The nanobody covered an acidic face of a carrier domain-containing protein from Actinomycetes. On this face, a helix bearing exposed leucines and carboxylates led into a loop with accessible backbone groups and then a short, aspartate-rich helical segment. All structures and binding effects described here were computed rather than measured.

Target sequence: MSSDVTHTPVGAVTGGIAGEVTLADVLDVVGTILGIEDRVGTFDAATPLFGTLPELDSLAVLELLTALEDRFGITVEDDEVTGGLLETAGTLHEFVRARTR

Starting nanobody: EVQLVESGGGLVKPGGSLRLSCAASGFTFSDYNMAWFRQAPGKEREFVSAITRVGSTFYADSVKGRFTISRDNAKNSLYLQMNSLRAEDTAVYYCAAHSKSRVRFIRSLAQDYWGQGTLVTVSS

Modelled complex:
């Protein structure tokens, strides 16, 4: 009864549905593009990205977003490139997931 | 007729500054992403900086911290403030515009329009 003491609590929902993009899938791209593969395993949804992660400068943002387009078959528009999109690993994950159905 | 006309190039000593301007006409400036590229003798044209139609900016690593891109939609103008200039910044600088919306096109050489270029020479 790992997390059920407080009722239908936050139900423990694990993993994605078959074919659904996970946080780990997105972080694999982040690690590859930024050259920090050894560090992304410690990241979670709350981990700050843009403005905090020194490897993620403005050109790296373009490279990362282009890699996400190619890896997950999504389209990223230039007017969607805002601080909110890359605020945390979680916000980036939700952005990608919302576009991959 | 679309025109992009660069100005402000010249000869400057290392450590000096220049401000480039690009006057645009013949299209709705505020709908376009704008960029600066440069081409040194014997080299391929390379990305310098871009500013999107919503104001997001991007810089090549070689110029980050030294160059500042800006735009004034009311004046249909694009600018590049270049500080701490080095000999390797010597090139013809080109203004470019594209209306494509995907991020992959921001630094692409597949621009819709190009200016004629303005020569910047950094020499002691």
């Amino acid at each position: 009864m790992s997390s059920d003491v407080t009722h239908t609590p936050v139900g423990a929902v694990t993993g994605g549905i078959a074919g659904e993009v996970t946080l780990a899938d997105v972080l694999d791209v982040v690690g590859t593009i930024l050259g920090i593969e050894d560090r992304v395993g410690t990241f979670d949804a709350a981990t700050p990205l843009f403005g905090t992660l020194p490897e993620l400068d403005s050109l790296a943002v373009l490279e990362l977003l282009t890699a996400l387009e190619d890896r997950f078959g999504i389209t990223v528009e230039d007017d969607e490139v805002t601080g909110g999109l890359l605020e945390t690993a979680g916000t980036l994950h939700e952005f990608v997931r919302a576009r991959t159905r | 007729e679309v025109q992009l006309v660069e100005s402000g190039g010249g000869l400057v000593k290392p450590g000096g500054s220049l401000r480039l301007s690009c006057a645009a006409s013949g299209f709705t400036f505020s709908d376009y992403n704008m960029a600066w590229f440069r081409q040194a003798p014997g080299k391929e044209r390379e990305f310098v900086s871009a500013i999107t139609r919503v104001g997001s900016t991007f810089y090549a690593d070689s110029v980050k911290g030294r160059f500042t891109i800006s735009r004034d939609n009311a004046k249909n103008s694009l600018y590049l403030q270049m500080n701490s200039l080095r000999a390797e910044d010597t090139a013809v600088y080109y203004c470019a515009a594209h209306s494509k919306s995907r991020v992959r096109f921001i630094r692409s050489l597949a621009q819709d329009y190009w200016g004629q270029g303005t020569l910047v020479t950094v020499s002691s």

Residues are numbered sequentially along each chain, not by an antibody scheme. At the outset, the binder's CDR3 lay across the target's helix and loop, CDR2 reached target Ser58, Leu62 and Val81, and all three CDRs met at target Asp78. This nanobody served as the first working design, the best so far against which each new design was judged.

## Design 1: Two lysines

Asn33Lys + Val103Lys was predicted to be very harmful. Binder Asn33 had hydrogen-bonded to target Asp78, while Val103 had rested against target Leu65 and Val76. The variant could not be placed reliably. A charge in that nonpolar site may have been costly, although the two edits were not separated.

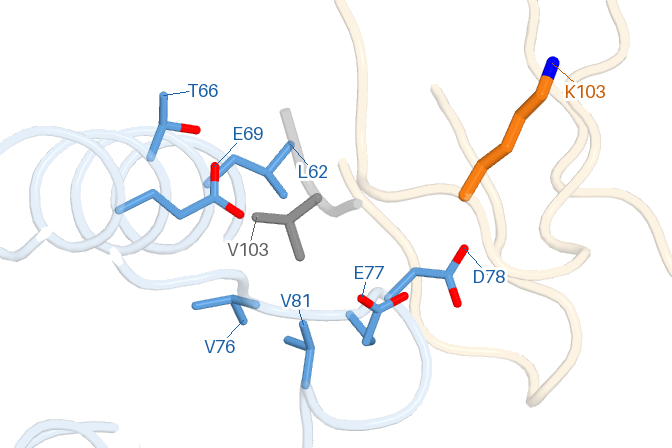
Val103Lys overlaid on the earlier pose near target Leu62, Val76 and Asp78, with the old side chain gray, the new one orange and target residues blue. Dashes in these pictures mark polar contacts in a single prediction; the text counts only contacts that most of the models share.

## Design 2: Leucine in CDR2

Phe58Leu gave a large predicted loss. The binder's ring had spanned target Ser58, Leu62 and Val81, and without it no dependable binding mode emerged. Leucine is also hydrophobic, so the size and flat shape of the ring probably mattered.

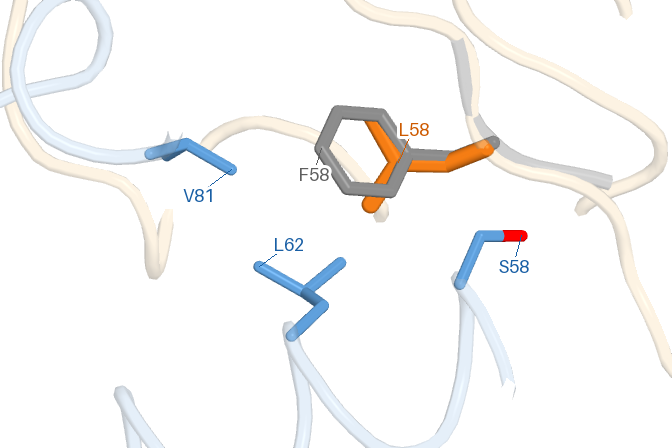
Phe58Leu beside target Ser58, Leu62 and Val81.

## Design 3: An amide at position 53

Arg53Asn was expected to reduce affinity sharply. The arginine had formed a salt bridge with target Asp78, which a short, neutral amide cannot reproduce. That loss may explain why the modelled complex became uncertain.

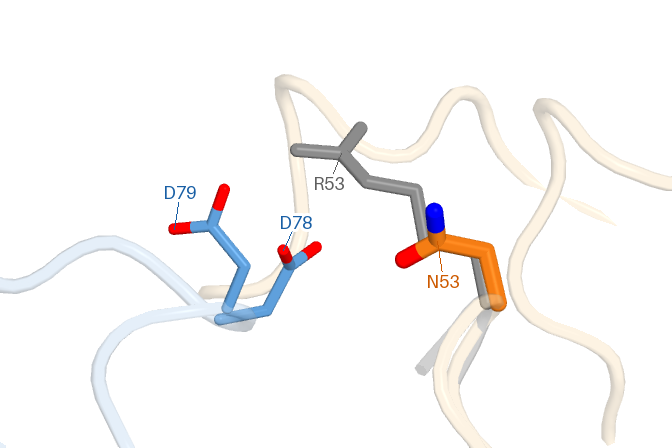
Arg53Asn superimposed on the earlier pose, with target Asp78 and Asp79.

## Design 4: Methionine and tyrosine

Val54Met + Ser101Tyr was computed to be highly unfavorable. Binder Val54 had lain against target Asp79, and Ser101 had hydrogen-bonded to target Glu77 and, backbone to backbone, to Asp78. Either larger residue might have fitted poorly, but there was no trustworthy structure to show which.

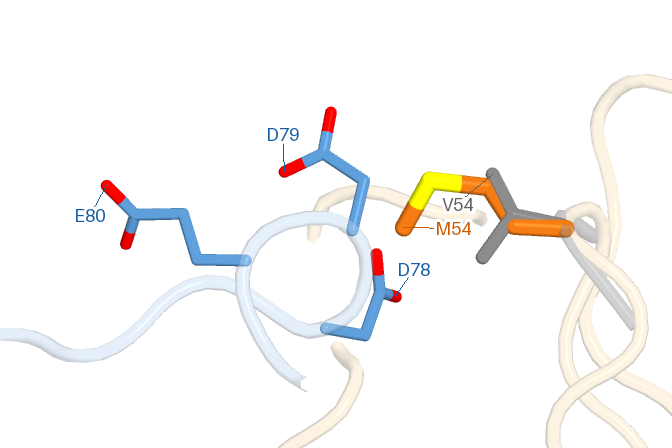
Val54Met set on the earlier pose, near target Asp78, Asp79 and Glu80.

## Design 5: Four edits in CDR3

Ser101Tyr + Val103Arg + Arg104Lys + Ile106Tyr was expected to make a much weaker binder. In the working design, Arg104 had formed salt bridges with target Glu69 and Asp70, and Ile106 had touched target Leu62 and Asp78. The variant found no convincing orientation, so extra positive charge was evidently not sufficient, even on an acidic surface.

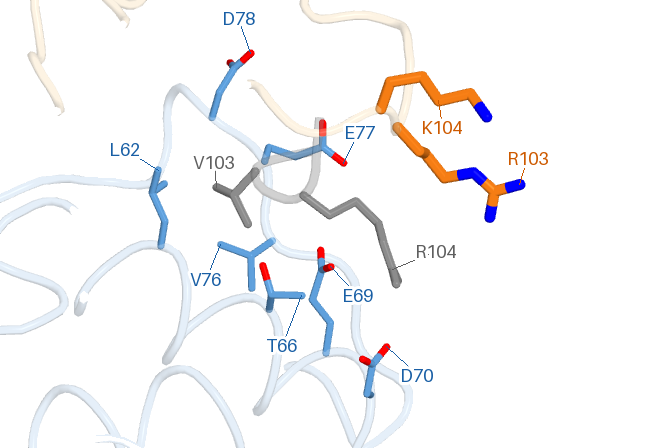
Val103Arg and Arg104Lys overlaid on the earlier pose, with target Thr66, Glu69, Asp70 and Val76.

## Design 6: Edits across two loops

Phe58Tyr + Lys100Arg + Ser101Gly + Arg104Tyr was predicted to be harmful. Binder Tyr104 only grazed target Thr66 and Glu69, and the former salt bridges disappeared, a plausible cause of the decline. Gly101 kept backbone bonding to target Asp78 but lost Glu77, while position 100 remained peripheral. Binder positions 56 and 58 both released target Val81.

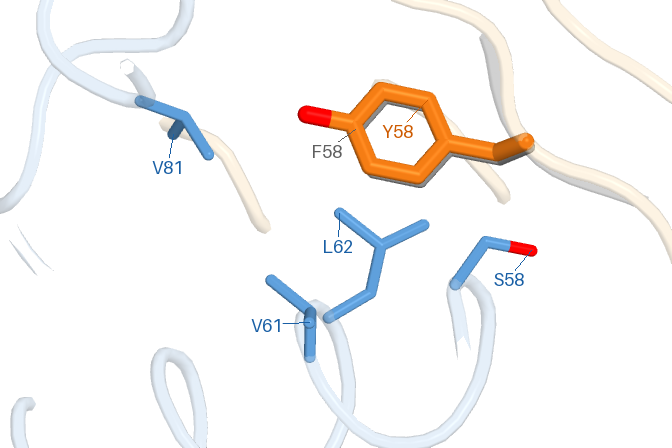
Phe58Tyr among target Ser58, Val61, Leu62 and Val81.

## Design 7: Threonine at position 103

Val103Thr brought a large predicted loss. Threonine is nearly the shape of valine but exchanges a methyl for a hydroxyl. That alone left the binder's placement in doubt, suggesting that the site at target Leu65 and Val76 called for a nonpolar partner.

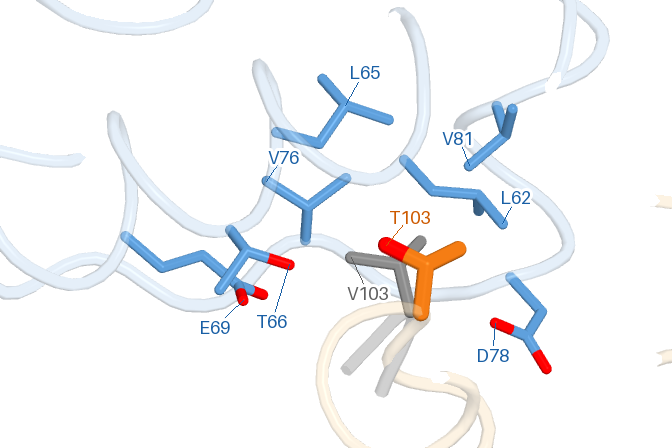
Val103Thr with target Leu62, Leu65, Val76 and Val81.

## Design 8: Exchanging neighbors

Ser101Arg + Arg102Ser was computed to be favorable. Binder Arg101 preserved the backbone hydrogen bond to target Asp78, lay along Glu77 and added salt bridges to Asp78 and Asp79. Position 102 gave up its contact with target Thr75 and traded its salt bridge to Glu69 for a hydrogen bond. Binder Asn33 also settled against target Asp78. Net charge was unchanged, so the benefit probably came from placing the arginine at a cluster of carboxylates. This became the working design.

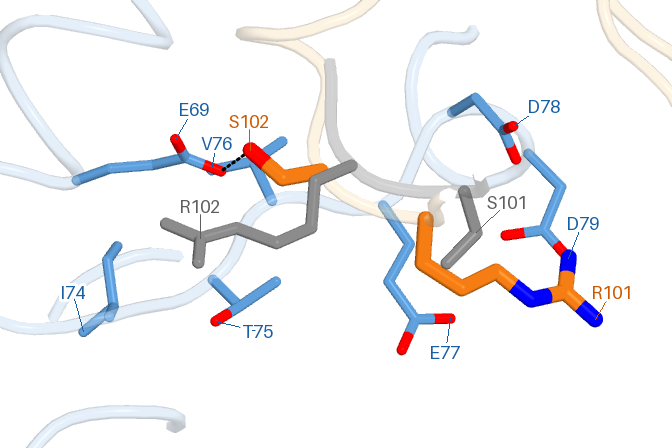
Ser101Arg and Arg102Ser facing target Glu69, Thr75, Glu77, Asp78 and Asp79.

## Design 9: Tryptophan at position 107

Arg107Trp was expected to enhance affinity. The arginine had contacted target Leu59 and Leu62 and formed a salt bridge with Glu63. Tryptophan covered all of these as well as target Thr66, to which it hydrogen-bonded. Broad packing along the helix apparently outweighed the ion pair. Elsewhere, binder Ile106 gained contact with target Asp78, and Phe58 lost contact with target Ser58. The edit was carried forward.

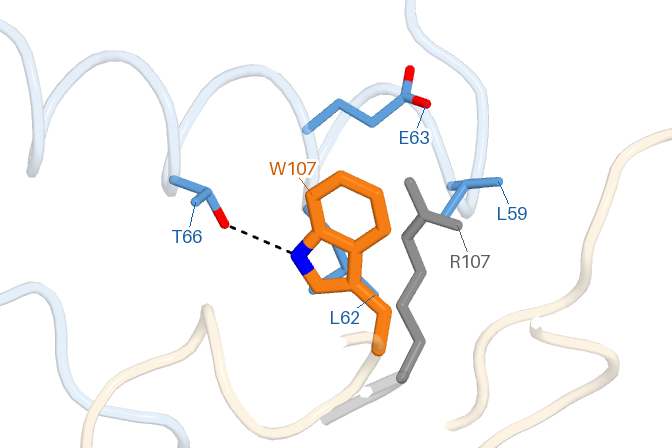
Arg107Trp against target Leu59, Leu62, Glu63 and Thr66.

## Design 10: Polar and basic side chains

Thr57Lys + Ser102Tyr + Val103Asn + Trp107Arg was predicted to be severely harmful. No reliable complex was obtained. Removing the tryptophan and making position 103 polar were both likely contributors, given designs 7 and 9.

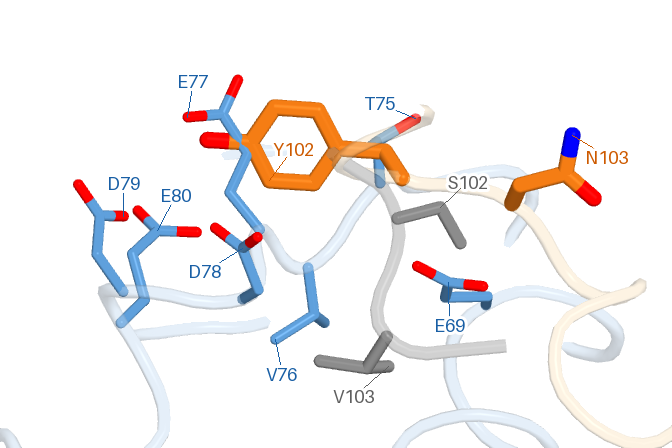
Val103Asn and Ser102Tyr placed on the earlier pose, near target Glu69, Thr75, Val76 and Glu77.

## Design 11: Isoleucine at position 52

Thr52Ile was predicted to be harmless but of no clear benefit. The threonine had made no steady contact, whereas isoleucine touched target Asp78. A nonpolar contact with a charged residue may have been worth little, and the edit was not kept.

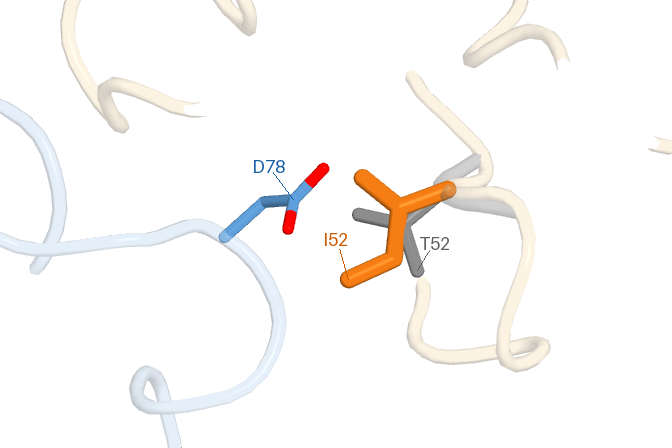
Thr52Ile next to target Asp78.

## Design 12: Revisiting CDR2 and CDR3

Phe58Tyr + Arg101Asn + Ser102Thr + Trp107Arg was expected to give a far weaker binder. Asn101 retained the backbone bond to target Asp78 but no salt bridges, and Arg107 reached only target Leu62. Thr102 touched target Thr75 instead of bonding to Glu69, and binder positions 58, 104 and 106 each lost some packing. The loss of Arg101 and Trp107 probably accounted for much of the effect.

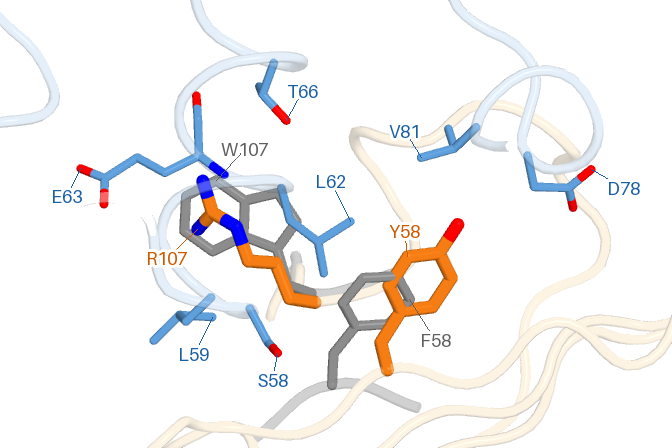
Trp107Arg and Phe58Tyr with target Leu59, Leu62, Glu63, Thr66 and Val81.

## Design 13: Histidine and aspartate

Asn33His + Tyr59Asp was computed to be strongly unfavorable. The contacts did not explain this: His33 still engaged target Asp78, Asp59 kept the backbone hydrogen bond to target Ser58, and binder Arg53 even gained a salt bridge to target Asp79. Repulsion between the new carboxylate and the acidic target was one possibility.

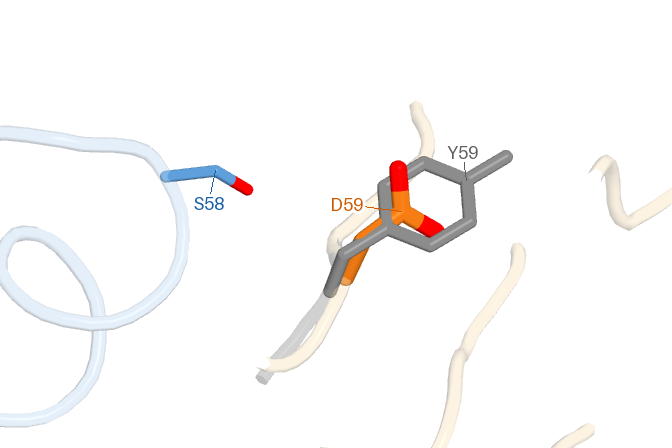
Tyr59Asp beside target Ser58.

## Design 14: Leucine and glutamate

Thr57Leu + Ile106Glu produced a large predicted loss. Binder Thr57 had scarcely reached the target, but Ile106 had sat against target Leu62 and Asp78. Glutamate would suit neither a hydrocarbon nor another acid, which may be why no well-defined complex formed in the model.

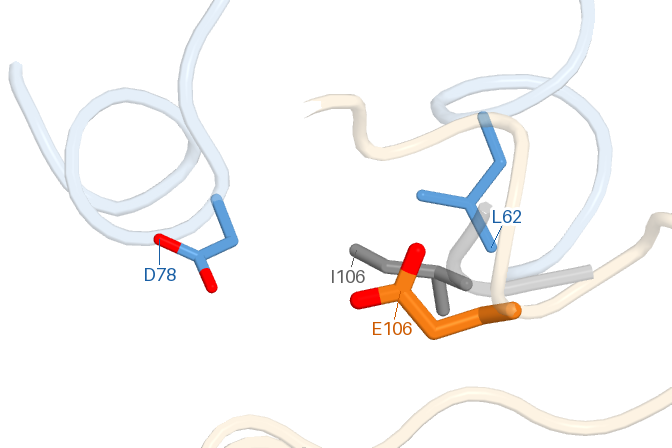
Ile106Glu superimposed on the earlier pose, with target Leu62 and Asp78.

## Design 15: Leucines in CDR3

Thr57Arg + Tyr59Ala + Ser102Leu + Arg104Leu was expected to reduce affinity greatly. The binding geometry was unresolved, but leucines could supply neither the hydrogen bond from binder Ser102 to target Glu69 nor the salt bridges from Arg104 to target Glu69 and Asp70. The CDR2 edits may also have contributed.

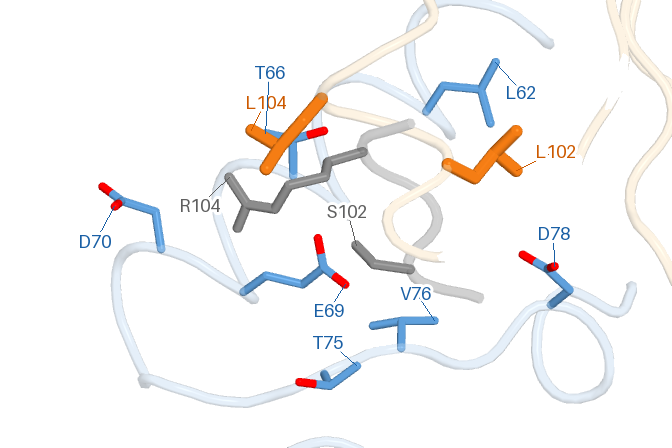
Arg104Leu and Ser102Leu near target Thr66, Glu69, Asp70 and Thr75.

## Design 16: Leucines and hydroxyl groups

Ser56Leu + Arg101Ser + Ser102Thr + Trp107Leu was predicted to be very harmful. Binder Leu56 gained packing against target Val81 and Thr82, but Ser101 lacked the salt bridges, Thr102 lost target Glu69, and Leu107 covered only target Leu59 and Leu62. Hydrophobicity without the reach of tryptophan seemed insufficient at position 107, though that edit was not isolated.

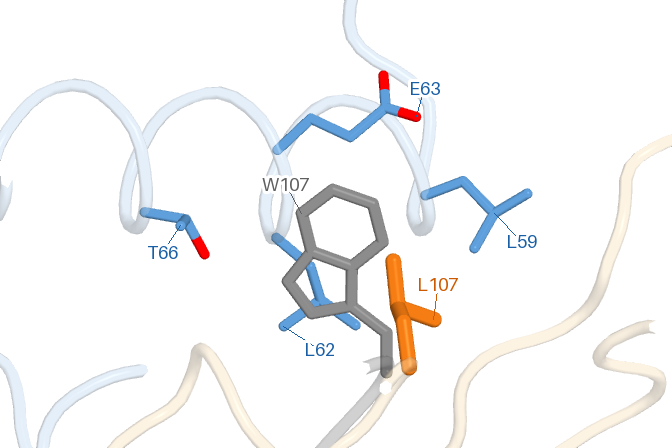
Trp107Leu opposite target Leu59, Leu62, Glu63 and Thr66.

## Design 17: Threonine in a new background

Val103Thr, now alongside Arg101, Ser102 and Trp107, was again computed to be highly unfavorable. This time the contacts could be read. Threonine kept the backbone pairing with target Val76, added a hydrogen bond to that backbone and touched target Val81, but it lost Leu65. Binder Arg104 and Ile106 also lost some packing. The added bond apparently did not repay the loss of nonpolar fit.

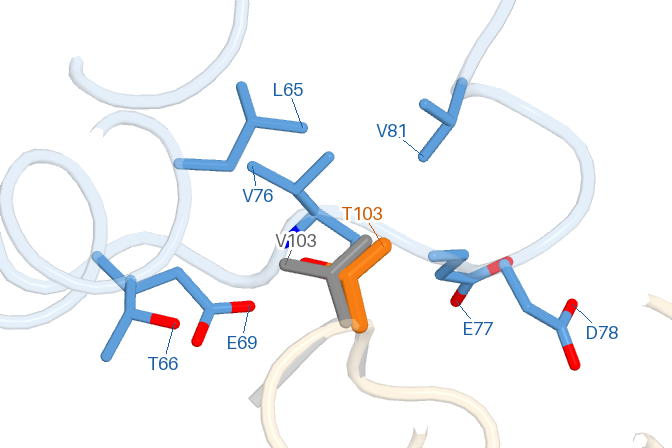
Val103Thr among target Leu65, Glu69, Val76 and Val81.

## Design 18: Edits in all three CDRs

Phe29Ile + Ser56Asn + Phe58Tyr + His98Thr gave a predicted gain. Binder Ser56 had only brushed target Thr82, whereas Asn56 hydrogen-bonded to the backbone of target Val81. Tyr58 held target Leu62 but not Val81, and positions 29 and 98 made no steady contact before or after. The new hydrogen bond was a plausible explanation, but no single edit could be credited. All four were kept.

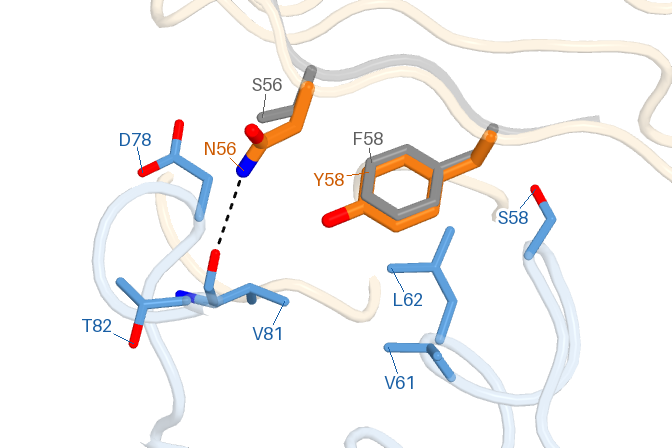
Phe58Tyr and Ser56Asn with target Ser58, Leu62, Val81 and Thr82.

## What the target asked of a binder

Design 18 was the best overall and was expected to be a much stronger binder than the starting nanobody. It carried Phe29Ile + Ser56Asn + Phe58Tyr + His98Thr + Ser101Arg + Arg102Ser + Arg107Trp.

Final nanobody: EVQLVESGGGLVKPGGSLRLSCAASGFTISDYNMAWFRQAPGKEREFVSAITRVGNTYYADSVKGRFTISRDNAKNSLYLQMNSLRAEDTAVYYCAATSKRSVRFIWSLAQDYWGQGTLVTVSS

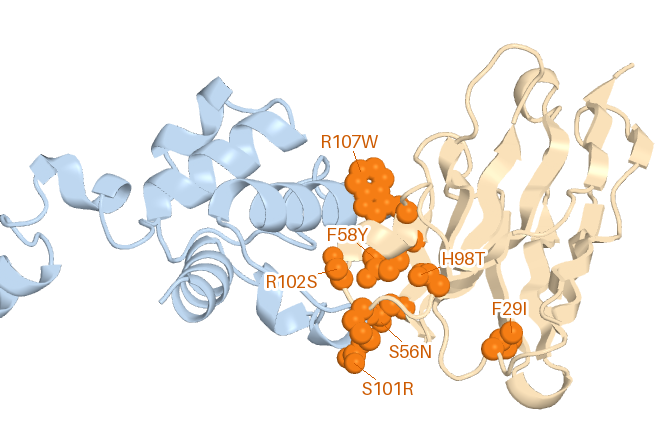
The whole final complex, with the target pale blue, the binder pale orange and side chains that differ from the start as orange spheres.

The predictions favored a nonpolar center in the binder: Val103 against target Leu65 and Val76, Ile106 and an aromatic ring at position 58 against target Leu62, and Trp107 spread along the helix. Around it they favored arginines placed at particular acids, with Arg53 and Arg101 at the cluster around target Asp78, and Arg104 at target Glu69 and Asp70. Small polar residues at binder positions 33, 56 and 102 supplied hydrogen bonds, while the backbone at 101 and 103 paired with the target's own.

The predictions argued against a polar residue at binder position 103, leucine in place of the ring at 58, and removal of the arginine at 53. Less directly, combined edits argued against acids at 59 or 106 and uncharged residues at 104. Even on this acidic target, the placement of a positive charge appeared to matter more than the total.